Fitting a minibinder to a Brevibacterium DUF1499 protein

An exposed β-sheet poses an awkward chemical problem: its hydrophobic side chains lie among charged and polar ones, so a binder must cover the former without stranding the latter. Here an 80-residue helical minibinder faced such a site on a DUF1499 domain-containing protein from Brevibacterium. All structures and changes in binding were computed, not measured.

Target sequence: MSTKQNQRRFAAPAPAVYEAVTAAAQNAIQVMERDEQTLSLVWQTKKSLFSWGHIVGARVAPDGDGAVLDLVVSGLPDAPRALMDGKKNESMGQRVLDEVAAHLE

Starting binder: DEDELEAVAREIARLARLIFRSPLNSEDWRELATALLEYIAAVLGEEGGDDDAKLEAERAYVNLLNVLARVRRRLRRRAQ

The predicted pose of the binder on its target:
């Protein structure tokens, strides 16, 4: 199982980045953990014809006038083994980062 | 088994609180979050009672505890 990590800084305050993360997770099957004091969220994404679903962990930390988003993505073990490789987890991580960026414009 | 699933869910919630409430730098947070998510994924994979899946969940749990201990040692060194 290949878990992928991502990190990206945004030129927006941490609460705004966290709202964008929450919006990116709004179609989740399940929000497994949420902590608004540390600006963290763990969720399970939906399965589709082209995705077997992932577990995503996110944390936002202030960094000067902006914020840093840390992201971890893991695949589910009931997916076909070829789909549990790191490329699918990396693609989901980039998709989440792109959605966050889009919400922040 | 419902009681066993509830106990595992409570343990996951407890570990997540320890991780997410800690003042972790990015590297430590990503290391712990990786181990936690791998444990969650393994737990979700063991439904159905497969012995190999149960062993994988057990290994992921032990690894998570090892990572947690390692990060706690780093935090103690920083606190002096």
């Amino acid at each position: 199982m290949s878990t992928k990590q991502n990190q990206r800084r945004f030129a927006a305050p941490a609460p705004a980045v966290y709202e964008a993360v929450t919006a990116a997770a709004q179609n989740a099957i399940q929000v497994m953990e949420r902590d608004e004091q540390t600006l963290s969220l763990v969720w399970q994404t939906k399965k589709s014809l082209f995705s077997w679903g992932h577990i995503v962990g996110a944390r936002v930390a202030p960094d000067g006038d902006g914020a840093v988003l840390d992201l971890v993505v893991s695949g589910l073990p009931d997916a076909p083994r070829a789909l549990m490789d790191g490329k699918k987890n990396e693609s989901m991580g980039q998709r989440v980062l792109d959605e966050v960026a889009a919400h922040l414009e | 088994d419902e009681d066993e699933l509830e106990a595992v869910a409570r343990e996951i919630a407890r570990l997540a609180r320890l991780i997410f409430r800690s003042p972790l730098n990015s590297e430590d947070w990503r290391e712990l979050a990786t181990a936690l998510l791998e444990y969650i994924a393994a737990v979700l994979g063991e439904e159905g009672g497969d012995d190999d899946a149960k062993l994988e969940a057990e290994r992921a749990y032990v690894n998570l505890l090892n990572v947690l201990a390692r990060v706690r040692r780093r935090l103690r060194r920083r606190a002096q």

Each mutant was made from the incumbent, the best binder so far, and compared with it.

1. L37Y+L44S changed two leucines in binder helix 2: L37 rested on target I55, V56 and V72, while L44 made only glancing contact. The pair was predicted to be severely damaging, and no reliable pose emerged. Tyrosine may have been too bulky for that aliphatic patch, though serine could also have contributed.

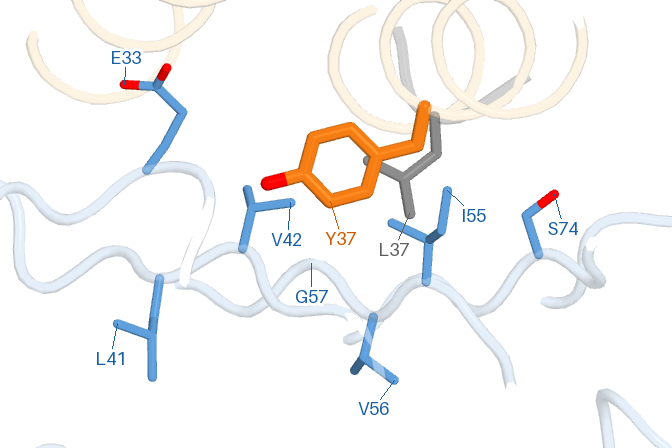
L37Y, overlaid on the earlier pose near target I55 and V56, with the old side chain gray, the new one orange and target residues blue. In every panel, a dashed line is a polar contact in that particular model; the text counts only contacts that most of the models share.

2. R21I+T34I+L44H replaced an arginine paired with target D35, a threonine touching target T3 and hydrogen-bonded to Q5, and the peripheral leucine. Computed binding went down sharply, leaving the placement uncertain. Isoleucine could preserve neither polar interaction, a plausible cost.

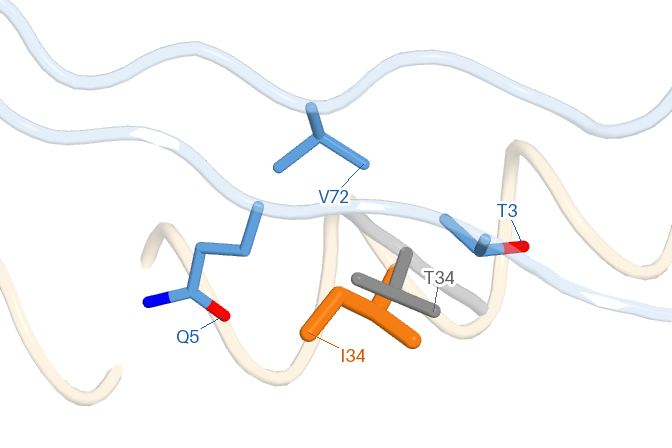
T34I beside target T3, Q5 and V72.

3. A13R+L37I+A41V altered the leucine on the aliphatic patch and two alanines, one grazing target E33, the other target I55, S74, G75 and P77. This was predicted to be beneficial and became the incumbent. Binder I37 kept target I55 and V72, while the other two contacts stayed faint, so the gain had no clear explanation.

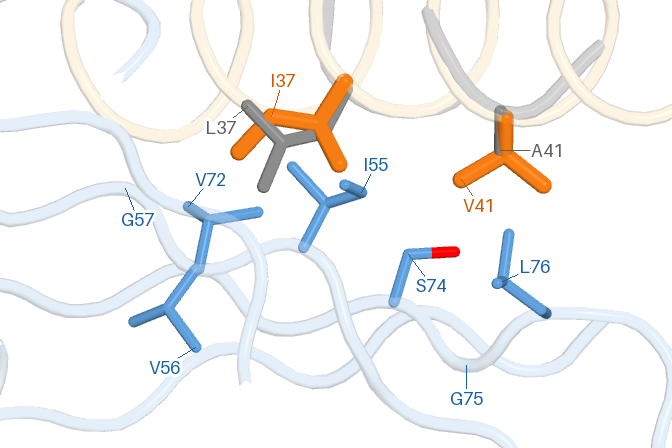
L37I+A41V near target I55, V72 and S74.

4. A16E+R17N+E38D changed two helix 1 residues beside target E33, and a glutamate that touched target M1 and hydrogen-bonded to T3. The mutant was predicted to be strongly deleterious and could not be placed reliably. The new glutamate may have repelled target E33, and the shorter aspartate may have missed target T3.

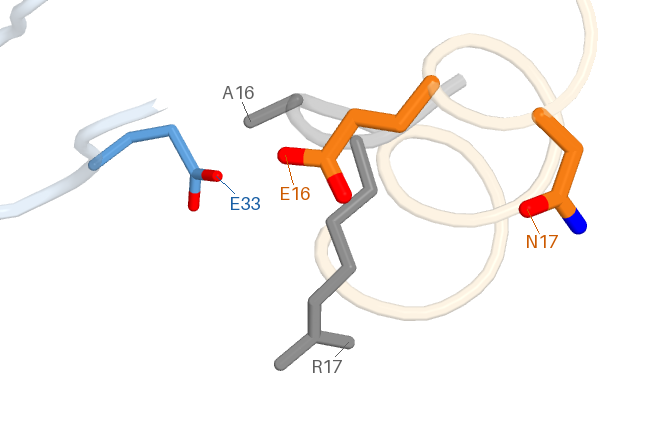
A16E+R17N, overlaid on the earlier pose beside target E33.

5. R30W+V41I replaced an arginine that hydrogen-bonded to target Q5 and paired with D70, and a valine grazing target I55. Computed binding fell steeply. Both new side chains packed against the target, but the arginine's polar bonds disappeared, as did binder T34's bond to target Q5. Extra packing apparently could not compensate.

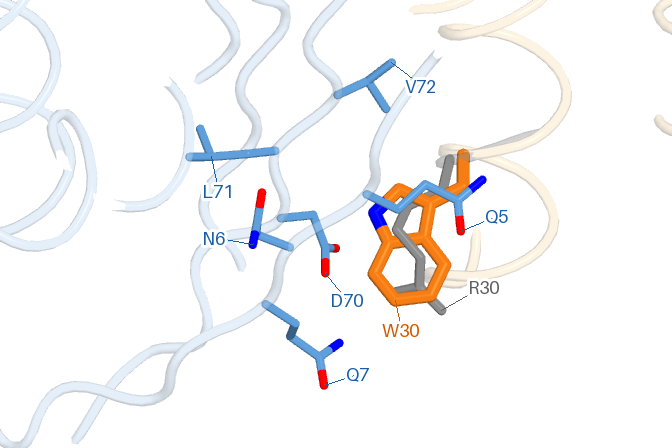
R30W among target Q5, Q7, D70 and V72.

6. W29Q+A33V changed the tryptophan lying across target G57, A58, R59 and D70, and the alanine against target V72. The prediction was severely damaging, with no dependable complex. Losing the flat ring, crowding the alanine's site, or both could have been responsible.

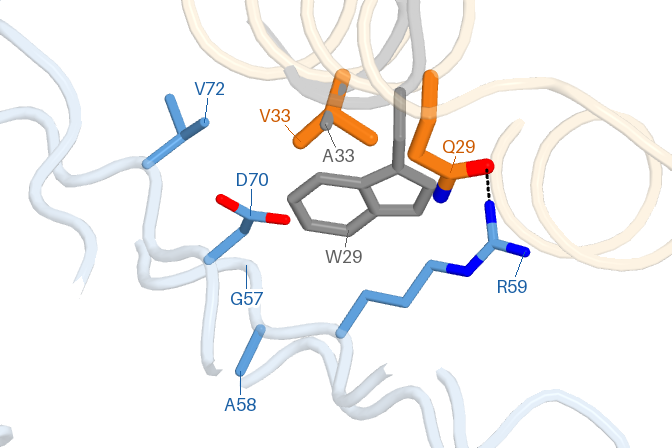
W29Q+A33V facing target A58, R59 and V72.

7. L5R+S26R replaced a leucine without lasting target contact and a serine hydrogen-bonded to target D70. Computed binding went up, and both were kept. Binder R26 formed a salt bridge with target D70 and a hydrogen bond to Q7. Binder R21 also paired with target E33, although binder R30 lost its bond to target Q5. Better charge pairing seemed the likeliest explanation, but neither replacement was tested alone.

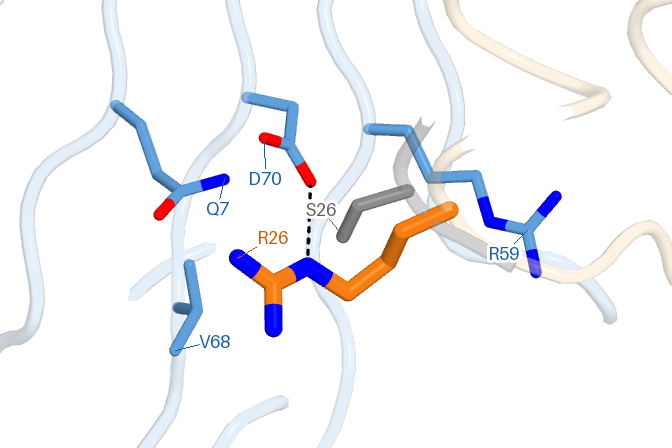
S26R near target Q7 and D70.

8. F20L+I40E+A42L altered the phenylalanine on target E33, S40 and V42, the isoleucine on target M32 and I55, and an alanine brushing target M1. Together they were predicted to be highly deleterious, and the pose was unresolved. Putting a carboxylate against hydrophobic residues while removing a ring probably weakened the packing.

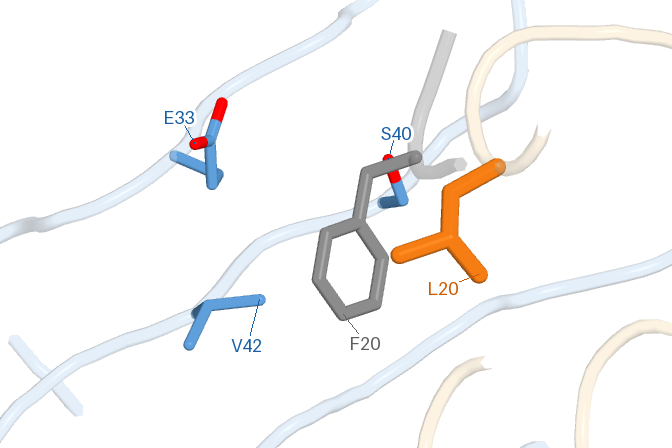
F20L against target E33, S40 and V42.

9. W29M+G45W exchanged the tryptophan spanning target G57 to R59, D70 and V72, and a glycine just reaching target P77. Computed binding dropped far, with no trustworthy pose. Flexible methionine may have been a poor substitute for a ring, or the new tryptophan may have crowded the target loop.

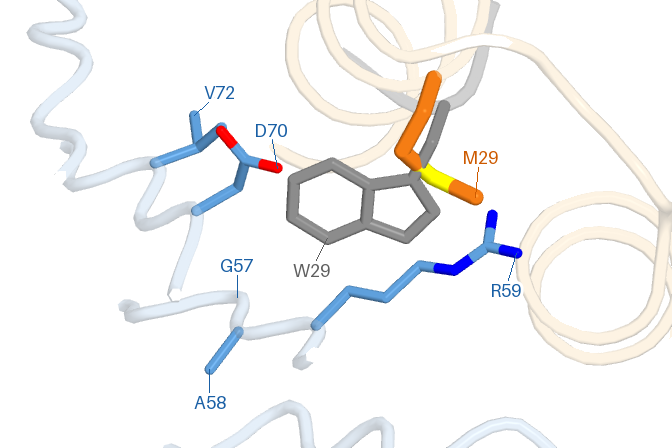
W29M over target G57, A58, R59 and D70.

10. W29M+I37Y replaced the same tryptophan along with the isoleucine on target I55 and V72. This was predicted to be very damaging, and the binder had no assured position. Both replacements had appeared in earlier losing mutants, which cast suspicion on each without separating their effects.

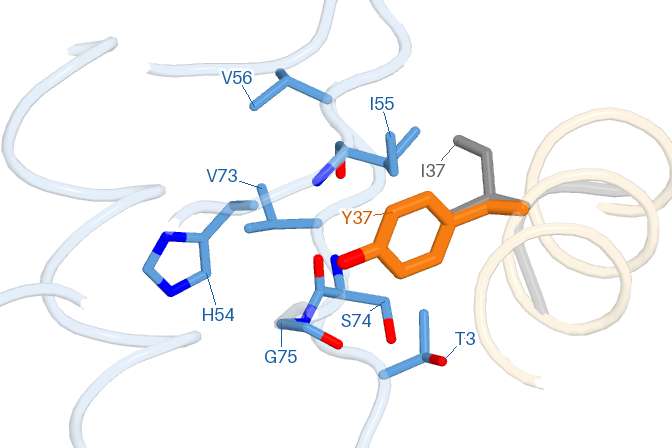
I37Y, overlaid on the earlier pose near target I55, V56 and S74.

11. R26F+L44I changed the arginine bonded to target Q7 and D70, and the leucine skimming target I55 and L76. Computed binding went down markedly. The phenylalanine lay against target R59, A61, V68 and D70, and the isoleucine against target L76. As in mutant 5, trading a partner of target D70 for a ring appeared costly.

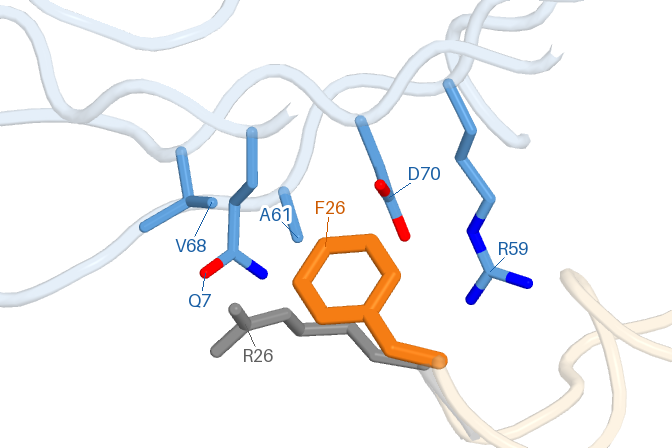
R26F among target Q7, R59, A61, V68 and D70.

12. L24E+A42V replaced a loop leucine whose backbone hydrogen-bonded to target R59, and the alanine near target M1. The pair was predicted to be strongly deleterious. Despite its opposite charge, the glutamate scarcely met target R59, and the backbone bond shifted to binder P23. The valine stayed peripheral, while binder F20 and R21 lost bonds to target S40 and E33. A reshaped loop may have unsettled helix 1.

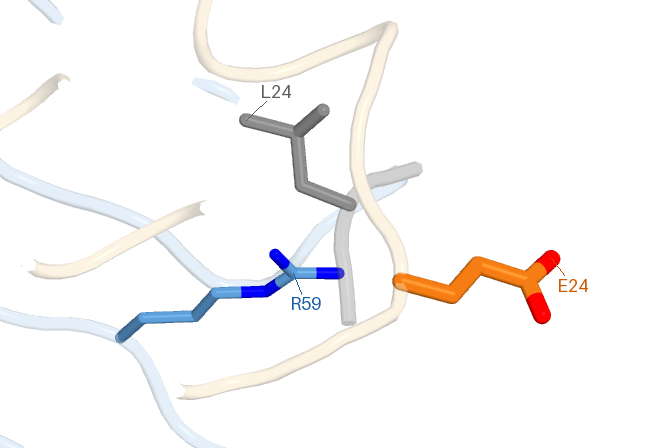
L24E beside target R59.

13. W29F+G45A changed the tryptophan covering target G57 to R59 and the glycine near target P77. Predicted to be advantageous, this mutant became the incumbent. The smaller ring retained target A58 and R59, and the alanine packed against target P77. Binder F20 gained target L41 and G57, and binder I19's backbone bonded to target R59. The compact ring may have let helix 1 settle closer, while alanine may have steadied helix 2.

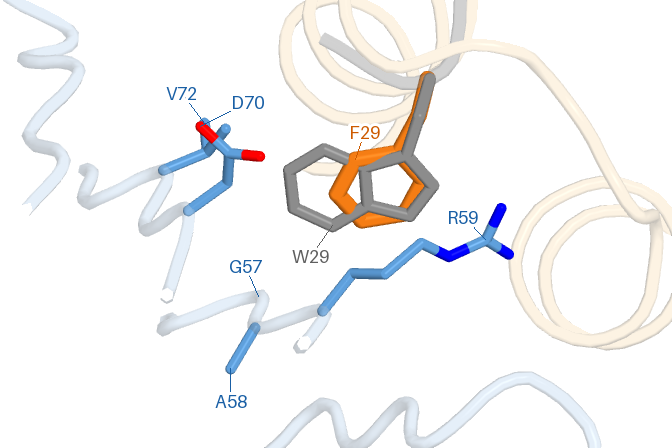
W29F over target G57, A58 and R59.

14. A16Y+R30Y+V41A altered the alanine near target E33, an arginine paired with target D70, and the valine now seated on target I55 and S74 to L76. Computed binding decreased greatly. Both tyrosines made hydrogen bonds, but the arginine's salt bridge and three backbone bonds from binder I19 and F20 vanished, and position 41 loosened. Those losses probably outweighed the additions.

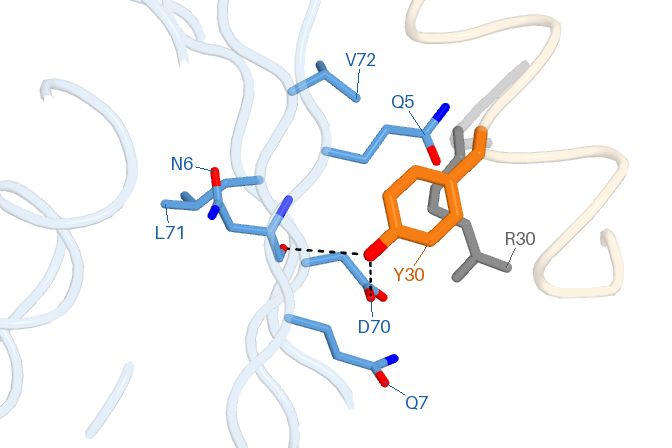
R30Y near target Q5, N6, D70 and V72.

15. I19V+L75V shortened an isoleucine whose backbone bonded to target R59 and a helix 3 leucine without persistent target contact. The pair was predicted to be beneficial and was carried forward. The contacts were unchanged and did not explain the improvement.

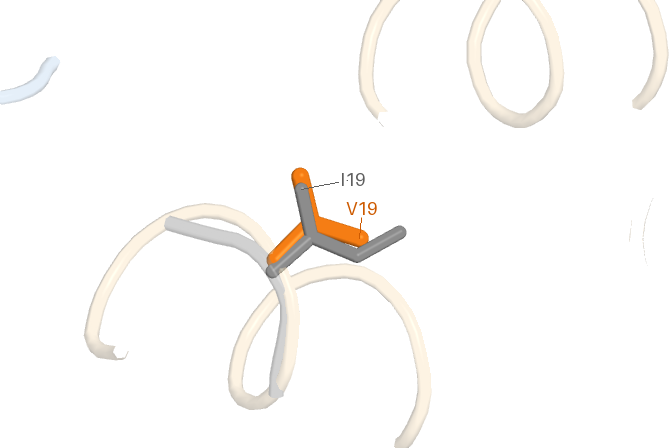
I19V, with no target residue close enough to be drawn.

16. F29Y+E56D changed the phenylalanine on target A58 and R59 and a helix 3 glutamate grazing target M1. It was predicted to be severely damaging. The tyrosine hydrogen-bonded to the backbone of target G57 and A58, but binder R26 lost its salt bridge to target D70, binder F20 left target L41, and the aspartate made no lasting contact. Accommodating the hydroxyl may have disturbed its neighbours.

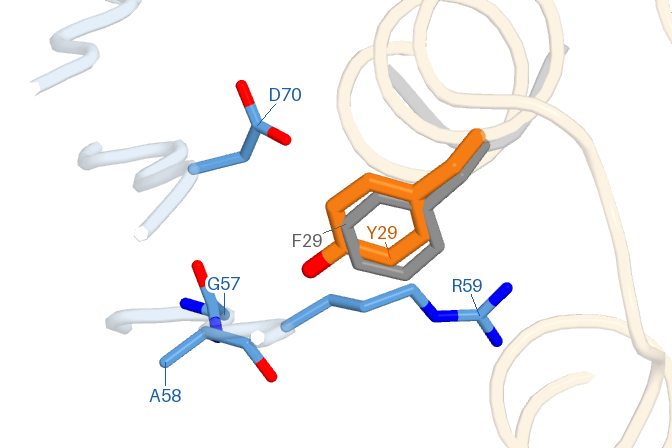
F29Y beside target G57, A58, R59 and D70.

The best design was mutant 15, carrying L5R+A13R+I19V+S26R+W29F+L37I+A41V+G45A+L75V, with computed binding far above that of the starting binder.

Final sequence: DEDEREAVAREIRRLARLVFRSPLNREDFRELATALIEYIVAVLAEEGGDDDAKLEAERAYVNLLNVLARVRRRVRRRAQ

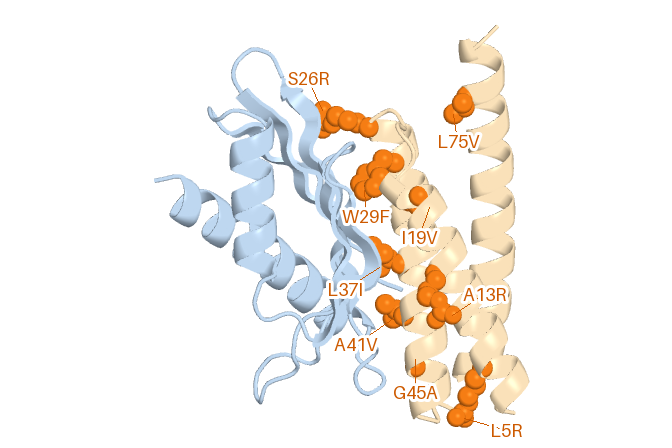
The final complex, with the target pale blue, the binder pale orange and side chains that differ from the start as orange spheres.

The predictions favored phenylalanines at binder positions 20 and 29, lying on the target strands around V42 and A58. Along helix 2 they favored an aliphatic row of A33, I37, I40, V41, L44 and A45, covering target V72, I55, M32, L76 and P77. Binder arginines at 21, 26 and 30 matched target E33 and D70, binder T34 and E38 hydrogen-bonded to target Q5 and T3, and the binder backbone from 19 to 24 held target R59.

Because replacements always came in groups, these preferences remain inferences. The predictions disfavored rings in place of the arginines at binder positions 26 and 30, tyrosine at 29 or 37, flexible side chains at 29, and glutamate at 16, 24 or 40. They rewarded modest adjustments of hydrophobic shape and complementary charge over new contacts made at the expense of existing salt bridges and backbone hydrogen bonds.